Student: The target is L-ectoine synthase from Gordonia neofelifaecis: MIVRSTGEISGTDREVHGETWVSKRIILADDGVGFSHHETTVEPNTETPLHYPDYIEAVWLIDGRGTLVDRDNHRTYRLEPGTMYLLDGHERHSIIAKTTLRMYCVFAPAVPPRAAE

The starting antibody Fv, numbered sequentially along each chain, is: VH: DVQLQESGPSLVKPSQTLSLTCSVTGDSINSGFYSWIRKFPGNRLEYMGYVDDDGDTSYNPSLKSRISITRDTSKNQYYLDLNSVTTEDTATYYCANTLTYYWGQGTLVTVSA VL: DIVLTQSPATLSVTPGNSVSLSCRASQSVNGFLHWYQQKSHESPRLLIKYASELESGIPSRFRGRGRGTRFRLSINSVETEDFGMYFCQQDYFSKVTFGGGTKLEIK

Modelled complex:
Amino acid sequence: MIVRSTGEISGTDREVHGETWVSKRIILADDGVGFSHHETTVEPNTETPLHYPDYIEAVWLIDGRGTLVDRDNHRTYRLEPGTMYLLDGHERHSIIAKTTLRMYCVFAPAVPPRAAE
Amino acid sequence: DVQLQESGPSLVKPSQTLSLTCSVTGDSINSGFYSWIRKFPGNRLEYMGYVDDDGDTSYNPSLKSRISITRDTSKNQYYLDLNSVTTEDTATYYCANTLTYYWGQGTLVTVSA
Amino acid sequence: DIVLTQSPATLSVTPGNSVSLSCRASQSVNGFLHWYQQKSHESPRLLIKYASELESGIPSRFRGRGRGTRFRLSINSVETEDFGMYFCQQDYFSKVTFGGGTKLEIK
Repeated sequence: MIVRSTGEISGTDREVHGETWVSKRIILADDGVGFSHHETTVEPNTETPLHYPDYIEAVWLIDGRGTLVDRDNHRTYRLEPGTMYLLDGHERHSIIAKTTLRMYCVFAPAVPPRAAE
Repeated sequence: DVQLQESGPSLVKPSQTLSLTCSVTGDSINSGFYSWIRKFPGNRLEYMGYVDDDGDTSYNPSLKSRISITRDTSKNQYYLDLNSVTTEDTATYYCANTLTYYWGQGTLVTVSA
Repeated sequence: DIVLTQSPATLSVTPGNSVSLSCRASQSVNGFLHWYQQKSHESPRLLIKYASELESGIPSRFRGRGRGTRFRLSINSVETEDFGMYFCQQDYFSKVTFGGGTKLEIK
């Protein structure tokens, strides 16, 4: 059984910073369970382009408002609390944060330690 | 088919506001990101900004004090206003959808006294 | 600002020969690099998206490649309709930027 909190992860090597986001990585490849689980915060008034060609990602938006841009299929989706999306086609996408976004992210296969998202 | 058509004056005097309209047919401007791009003499392209599906805007920082992009969803049109123009603003202006890569035909705007 | 530097500025070629155009970014754009063609009196046309993906309807003689900061557009066996301007564009950073262009002209 593994139990971790975001409070104990803060300031450790499980906290990863991108230009517009912070990821607190609760479960990583070294935990040996085949997936990773992150809490990610995105700064308000940002656009973050992303592409994970080697991973499937599921995202649950917990707080905030923004827009998900599917760059491969030329579609947009509103991001609001309760929105879930799954990148099962490895889609190139952008996250437009209109407020601070807080989201839970699951990757399969698991992300290695200290990898960028 | 989606079509974008620019309209507005071809000649603007220095210090005035350049105002252009983009008319969109075959798609709703509520469902995409619509932008303005200009091409200077000498073939340099500059991205000016966009209006998104919620009506929020994002502007090129080099233009931020002079540019306004607005829309009228009932007419399916969006607009460019560029304040305090100089001869350096002489360019061909394009409207475009940044998600689907459709561009308008472009309209030449000359800024001269 | 992310500067995209295209070279050469002008490239003269005899139809039937192959050419390669260069685009260099001042920092990594993570493959968010696109190529456009613009002929006289026409709007820009997307050729290649994401460094290497051929846009639907574009002839297979066009090929893109590159990684990091260095990107190339190749045209195998140039045809007379290929003459015109070629631009690279990045949209990895919020300020979208374009390269200065390469003019492809008949030798």

Tutor: All structures and outcomes here are computed predictions about the binding interface, not measurements.

Student: What does the first mutation, VL Ser94→Thr, do?

Tutor: Computed binding goes up. In CDR-L3, serine has no steady contact, while threonine hydrogen-bonds to the target's Glu47 through backbone and side chain and packs against it. Its extra methyl may help seat the hydroxyl. Although VH Tyr50 loses its own bond to Glu47, this design becomes the parent.

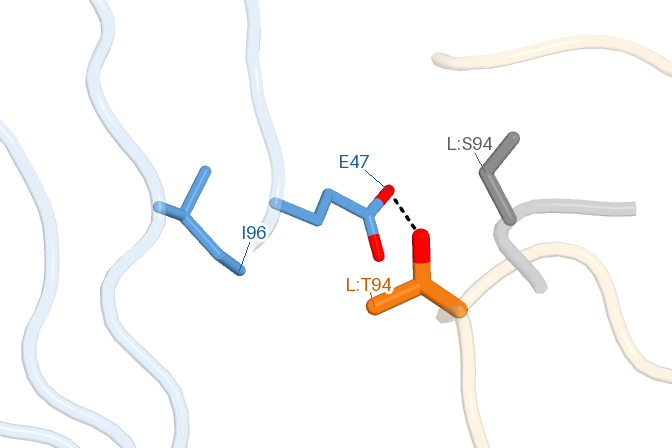
VL Ser94→Thr near Glu47 and Ile96, with the old binder overlaid on the new pose: old side chain gray, new orange, target residues blue. In every panel, a dashed line is a polar contact in that particular model; the text follows the consensus of the predictions, so the two can differ.

Student: What about VH Asp54→Ser with VL Thr94→Asp?

Tutor: The pair underperforms in silico, so the parent stays. CDR-H2 loses Asp54's salt bridges to the target's Arg65, Arg78 and Lys98, and VL Asp94 puts a negative charge beside Glu47 in place of threonine's hydrogen bonds. Either could hurt.

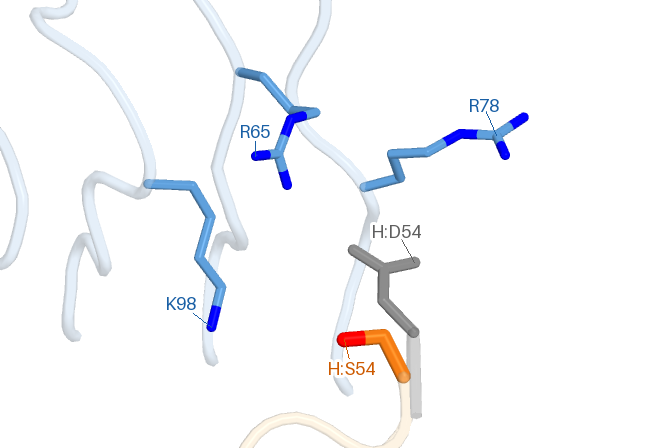
VH Asp54→Ser with target Arg65, Arg78 and Lys98.

Student: And VH Ser31→Tyr with VH Gly32→Leu, in CDR-H1?

Tutor: Computed binding holds level. Both new residues pack against the target's Arg75, and backbone bonding to Thr76 passes from position 32 to 31. VH Phe33 and Leu99 lose some packing, perhaps cancelling the gain. The parent is unchanged.

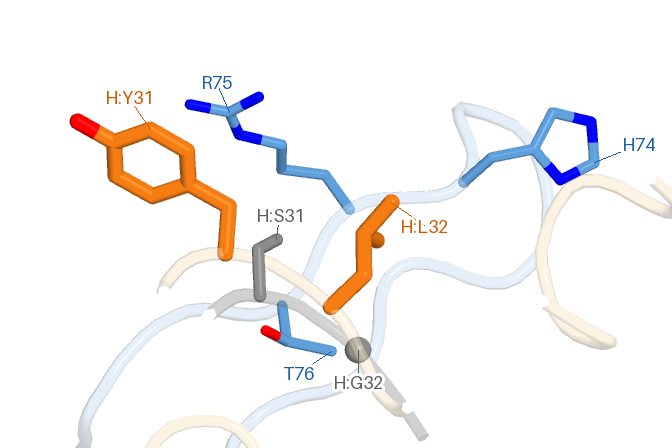
VH Ser31→Tyr and Gly32→Leu with target His74, Arg75 and Thr76.

Student: How does VH Thr100→Asn fare, in CDR-H3?

Tutor: It ties with the parent in silico and is not kept. Threonine packs against the target's His74, and asparagine's amide adds hydrogen bonds there. However, VH Phe33 and Leu99 slip off the target's Val69, a possible offset.

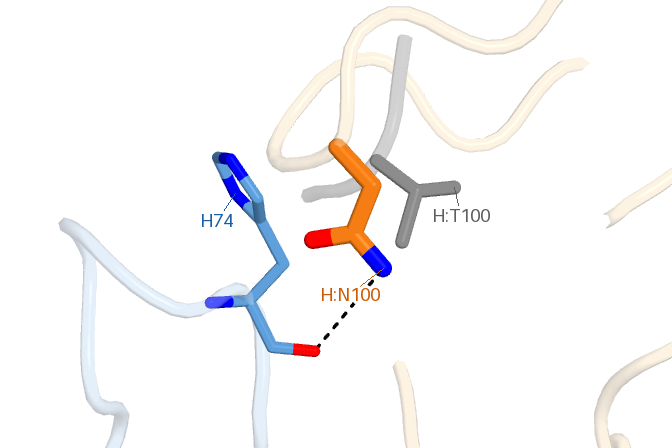
VH Thr100→Asn with target His74.

Student: What happens with VH Ser31→Leu?

Tutor: Computed binding is about the same, so the parent stands. Serine only grazes the target's Thr76. Leucine bonds to it through the backbone, which needs no particular side chain, while some packing on Val69 and His74 is lost.

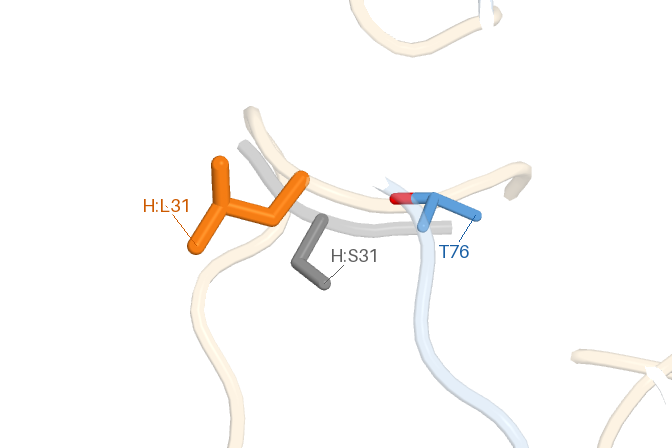
VH Ser31→Leu with target Thr76.

Student: And VH Ser31→Tyr with VH Gly32→Ser?

Tutor: The pair matches the parent in silico and is dropped. Tyr31 takes over Gly32's backbone bonding to the target's Thr76, which Ser32 merely brushes. This stretch seems to contribute mainly through its backbone.

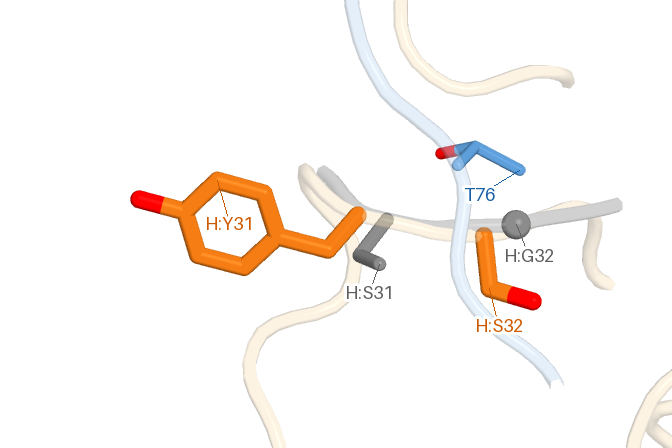
VH Ser31→Tyr and Gly32→Ser with target Thr76.

Student: What does the round with VH Asp56→Trp and VL Asp91→Tyr show?

Tutor: Computed binding goes down, and the parent remains. Asp56 in CDR-H2 forms salt bridges with the target's Arg65 and Lys98, as Asp91 in CDR-L3 does with Arg71. Neither aromatic replacement finds a firm contact, and the pose shifts. Lost charge pairing is a likely cause, though the blame cannot be divided.

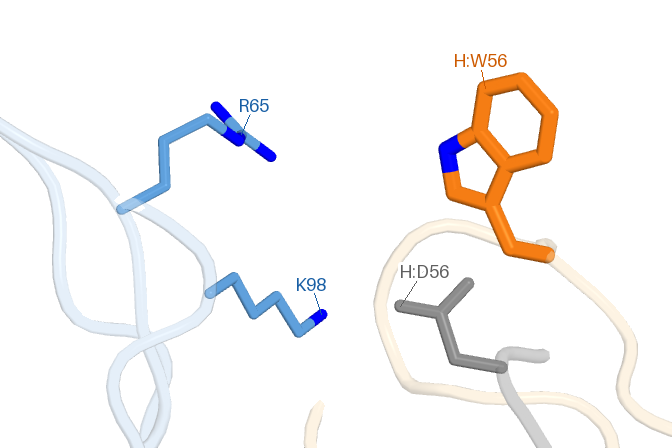
VH Asp56→Trp with target Arg65 and Lys98.

Student: What about VH Asp54→Ser alone?

Tutor: There is no real change in computed binding, and we keep the parent. A hydrogen bond to the target's Arg78 replaces the salt bridges, perhaps sufficing because VH Asp52 and Asp56 supply charge nearby. This points to VL Thr94→Asp as the likelier problem in the second round.

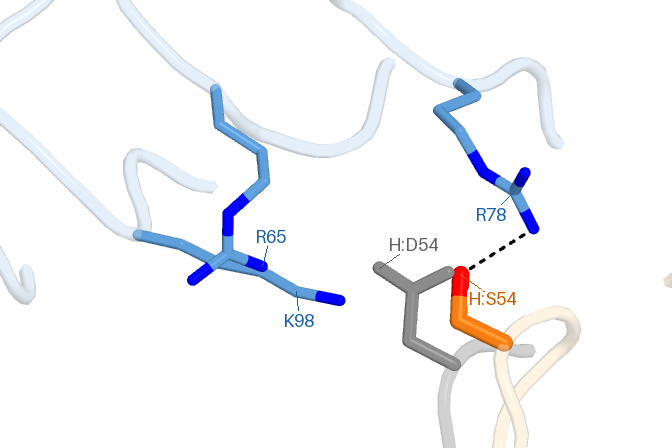
VH Asp54→Ser with target Arg65, Arg78 and Lys98.

Student: And VH Phe33→Val, in CDR-H1?

Tutor: It underperforms the parent in silico and is discarded. Phenylalanine lies against the target's Val69, Thr76 and Ile96. Valine is hydrophobic too, but seems too short, making no steady contact.

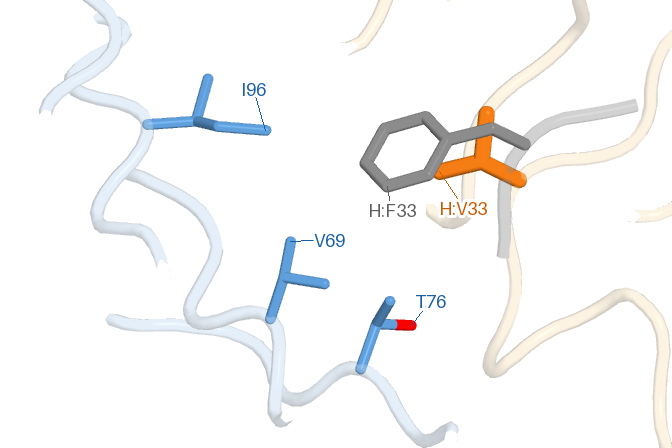
VH Phe33→Val with target Val69, Thr76 and Ile96.

Student: How about VH Phe33→His?

Tutor: Computed binding drops, so Phe33 stays. Histidine's smaller, more polar ring only skims the target's Ile96. As with valine, VH Leu99 also loses packing on His74 and Arg75. The patch appears to need both size and hydrophobicity.

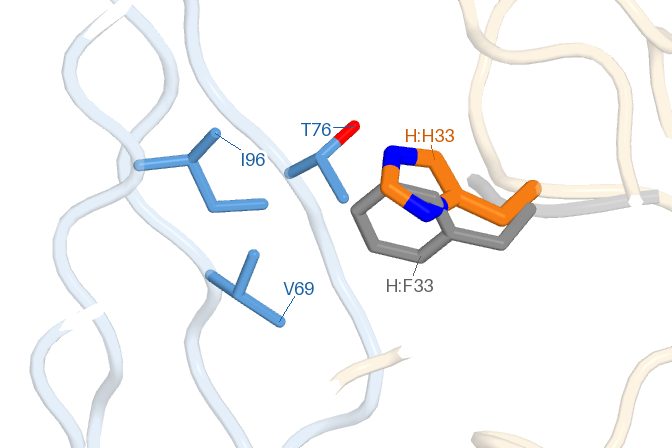
VH Phe33→His with target Val69, Thr76 and Ile96.

Student: What does VH Asp53→His do, in CDR-H2?

Tutor: This one outperforms the parent in silico and replaces it. Aspartate makes only glancing contacts. Histidine hydrogen-bonds to the target's Thr67, Thr76 and Arg78 and packs against them and Tyr77. A polar ring probably suits these strands because it can both cover surface and bond to hydroxyls.

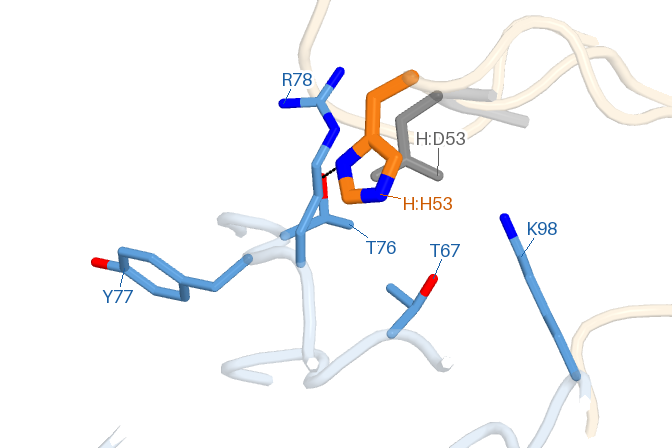
VH Asp53→His with target Thr67, Thr76, Tyr77, Arg78 and Lys98.

Student: And VH Ser31→Leu together with VH Thr100→Asn?

Tutor: Computed binding goes down, although each was neutral on the previous parent. Leu31 again gains a backbone bond to the target's Thr76, but Asn100 makes no steady contact where threonine grazed His74. VH His53 loses its hold on Thr76, which may explain the drop. Neither mutation is kept.

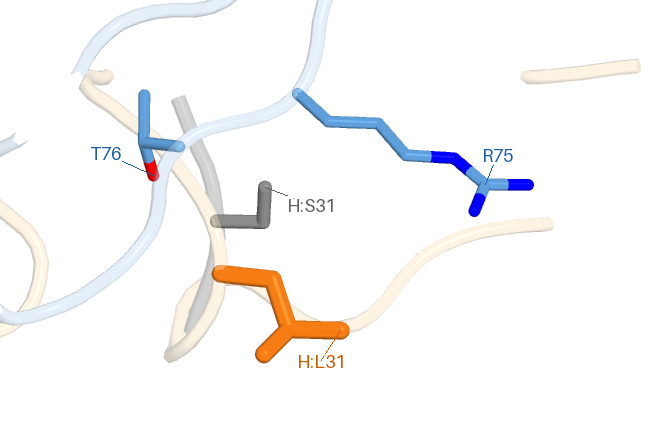
VH Ser31→Leu with target Arg75 and Thr76.

Student: What about VH Leu99→Gly with VH Thr100→Asn?

Tutor: The combination underperforms in silico, leaving the parent in place. Leu99 in CDR-H3 packs against the target's Val69, His74 and Arg75. Glycine has no side chain to fill that space, and Asn100 again finds no partner. I suspect the missing leucine, but this round does not isolate it.

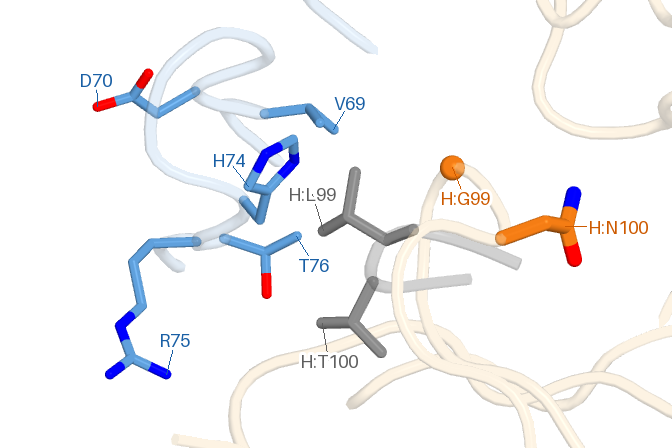
VH Leu99→Gly and Thr100→Asn with target Val69, Asp70, His74, Arg75 and Thr76.

Student: How do VH Asp54→Glu and VL Phe32→Tyr fare together?

Tutor: Computed binding goes up, and both enter the parent. The longer glutamate keeps the salt bridges to the target's Arg78 and Lys98. In CDR-L1, the ring still packs on Arg71 but trades Arg92 for Pro49. VH His53 gives up some contacts, so the gain has no clear explanation, and neither mutation can take sole credit.

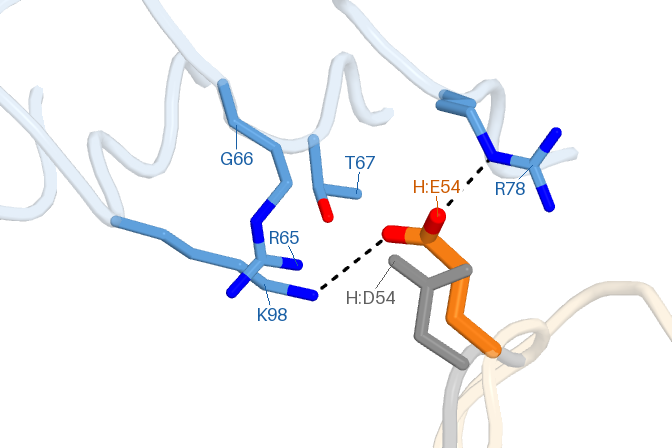
VH Asp54→Glu with target Arg65, Gly66, Thr67, Arg78 and Lys98.

Student: And VL Asp91→Asn?

Tutor: Computed binding falls sharply, so Asp91 stays. Asparagine is nearly the same shape and still hydrogen-bonds to the target's Arg71, but it cannot form the salt bridge. CDR-H1 also loses bonds to Arg75 and Thr76. The charge itself seems to matter, which fits the earlier round with tyrosine here.

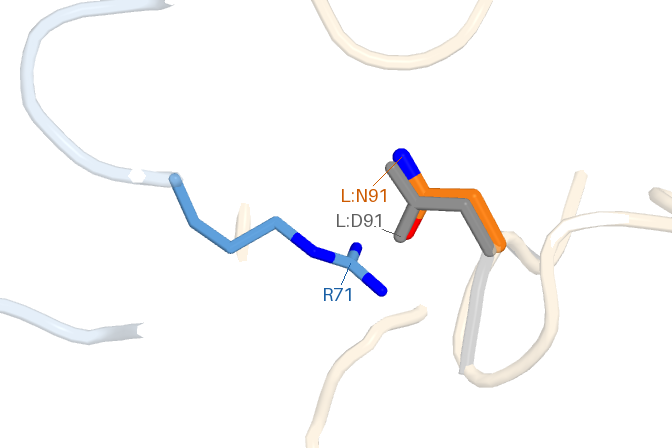
VL Asp91→Asn with target Arg71.

Student: What happens with VH Leu99→His?

Tutor: It underperforms in silico by a wide margin and is rejected. Histidine makes a backbone bond to the target's His74 but lacks leucine's packing on Val69, His74 and Arg75. VH Phe33 loses Val69 too. Taken with the glycine round, this suggests the position needs nonpolar bulk.

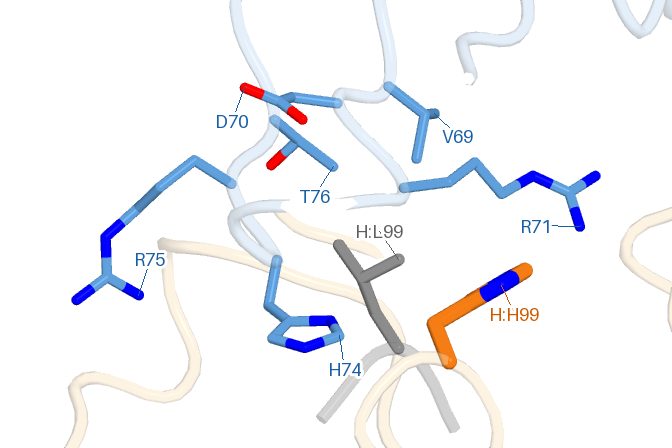
VH Leu99→His with target Val69, Asp70, Arg71, His74, Arg75 and Thr76.

Student: And VH Phe33→His with VL Tyr32→Ser?

Tutor: Computed binding goes down steeply, and the parent holds. His33 only brushes the patch that phenylalanine covers, and little Ser32 loses tyrosine's packing on the target's Pro49 and Arg71. His33 was unfavorable alone on an earlier parent, and removing a second ring probably adds to the cost.

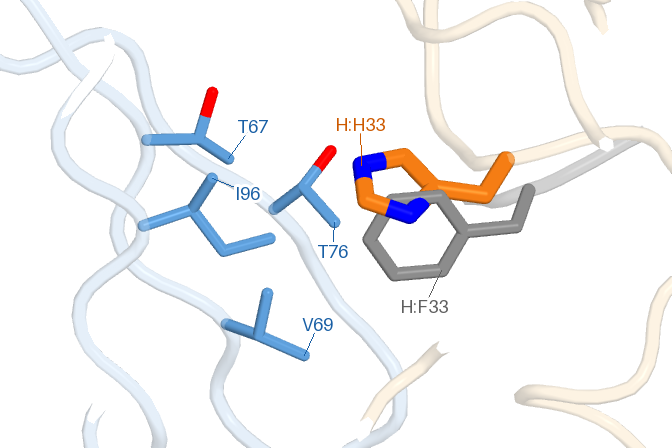
VH Phe33→His with target Thr67, Val69, Thr76 and Ile96.

Student: What about VH Asp56→Pro with VL Tyr32→Asn?

Tutor: The pair falls far below the parent in silico and is set aside. Proline gives up the salt bridges to the target's Arg65 and Lys98 and may strain CDR-H2. Asparagine scarcely reaches Arg71 and loses Pro49. Either could be responsible.

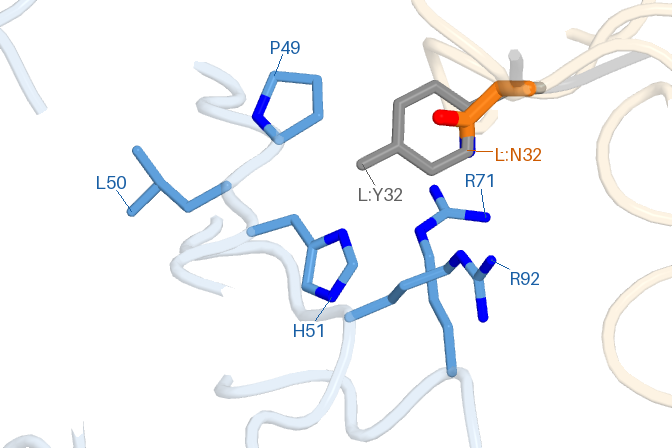
VL Tyr32→Asn with target Pro49, Leu50, His51, Arg71 and Arg92.

Student: Which design is best overall?

Tutor: The one carrying VH Asp53→His, VH Asp54→Glu, VL Phe32→Tyr and VL Ser94→Thr. It far outperforms the start in silico, and its interface is predicted with confidence.

Its sequence is: VH: DVQLQESGPSLVKPSQTLSLTCSVTGDSINSGFYSWIRKFPGNRLEYMGYVDHEGDTSYNPSLKSRISITRDTSKNQYYLDLNSVTTEDTATYYCANTLTYYWGQGTLVTVSA VL: DIVLTQSPATLSVTPGNSVSLSCRASQSVNGYLHWYQQKSHESPRLLIKYASELESGIPSRFRGRGRGTRFRLSINSVETEDFGMYFCQQDYFTKVTFGGGTKLEIK

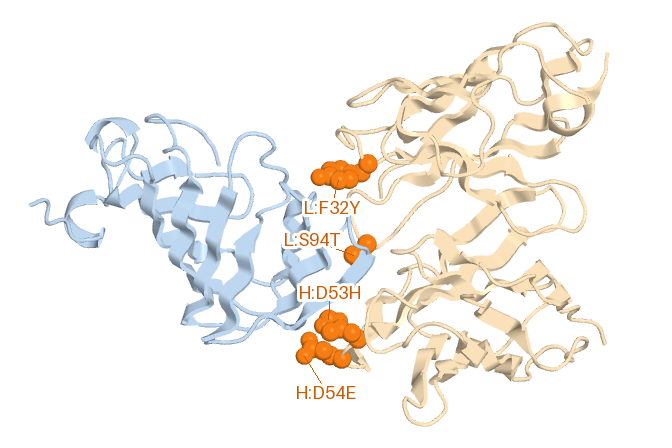
The final complex, with the target pale blue, the binder pale orange and side chains that differ from the start as orange spheres.

Student: So what does this target want from a binder?

Tutor: The predictions favor hydrophobic packing around the target's Val69, with a large nonpolar ring at VH 33 and leucine at VH 99. Beside these, they favor histidine at VH 53 against Thr67 and Thr76, and threonine at VL 94 against Glu47.

They also favor acids facing the target's basic residues, most clearly VL Asp91 at Arg71. VH Asp56 at Arg65 and Lys98 looks useful, as does an aromatic at VL 32 over Pro49 and Arg71, though both were changed only alongside other mutations. VH 31, 32 and 54 appear more tolerant.

The changes to avoid, on these predictions, are small or polar residues at VH 33 and 99, neutralizing VL Asp91 and, probably, placing an acid beside the target's Glu47.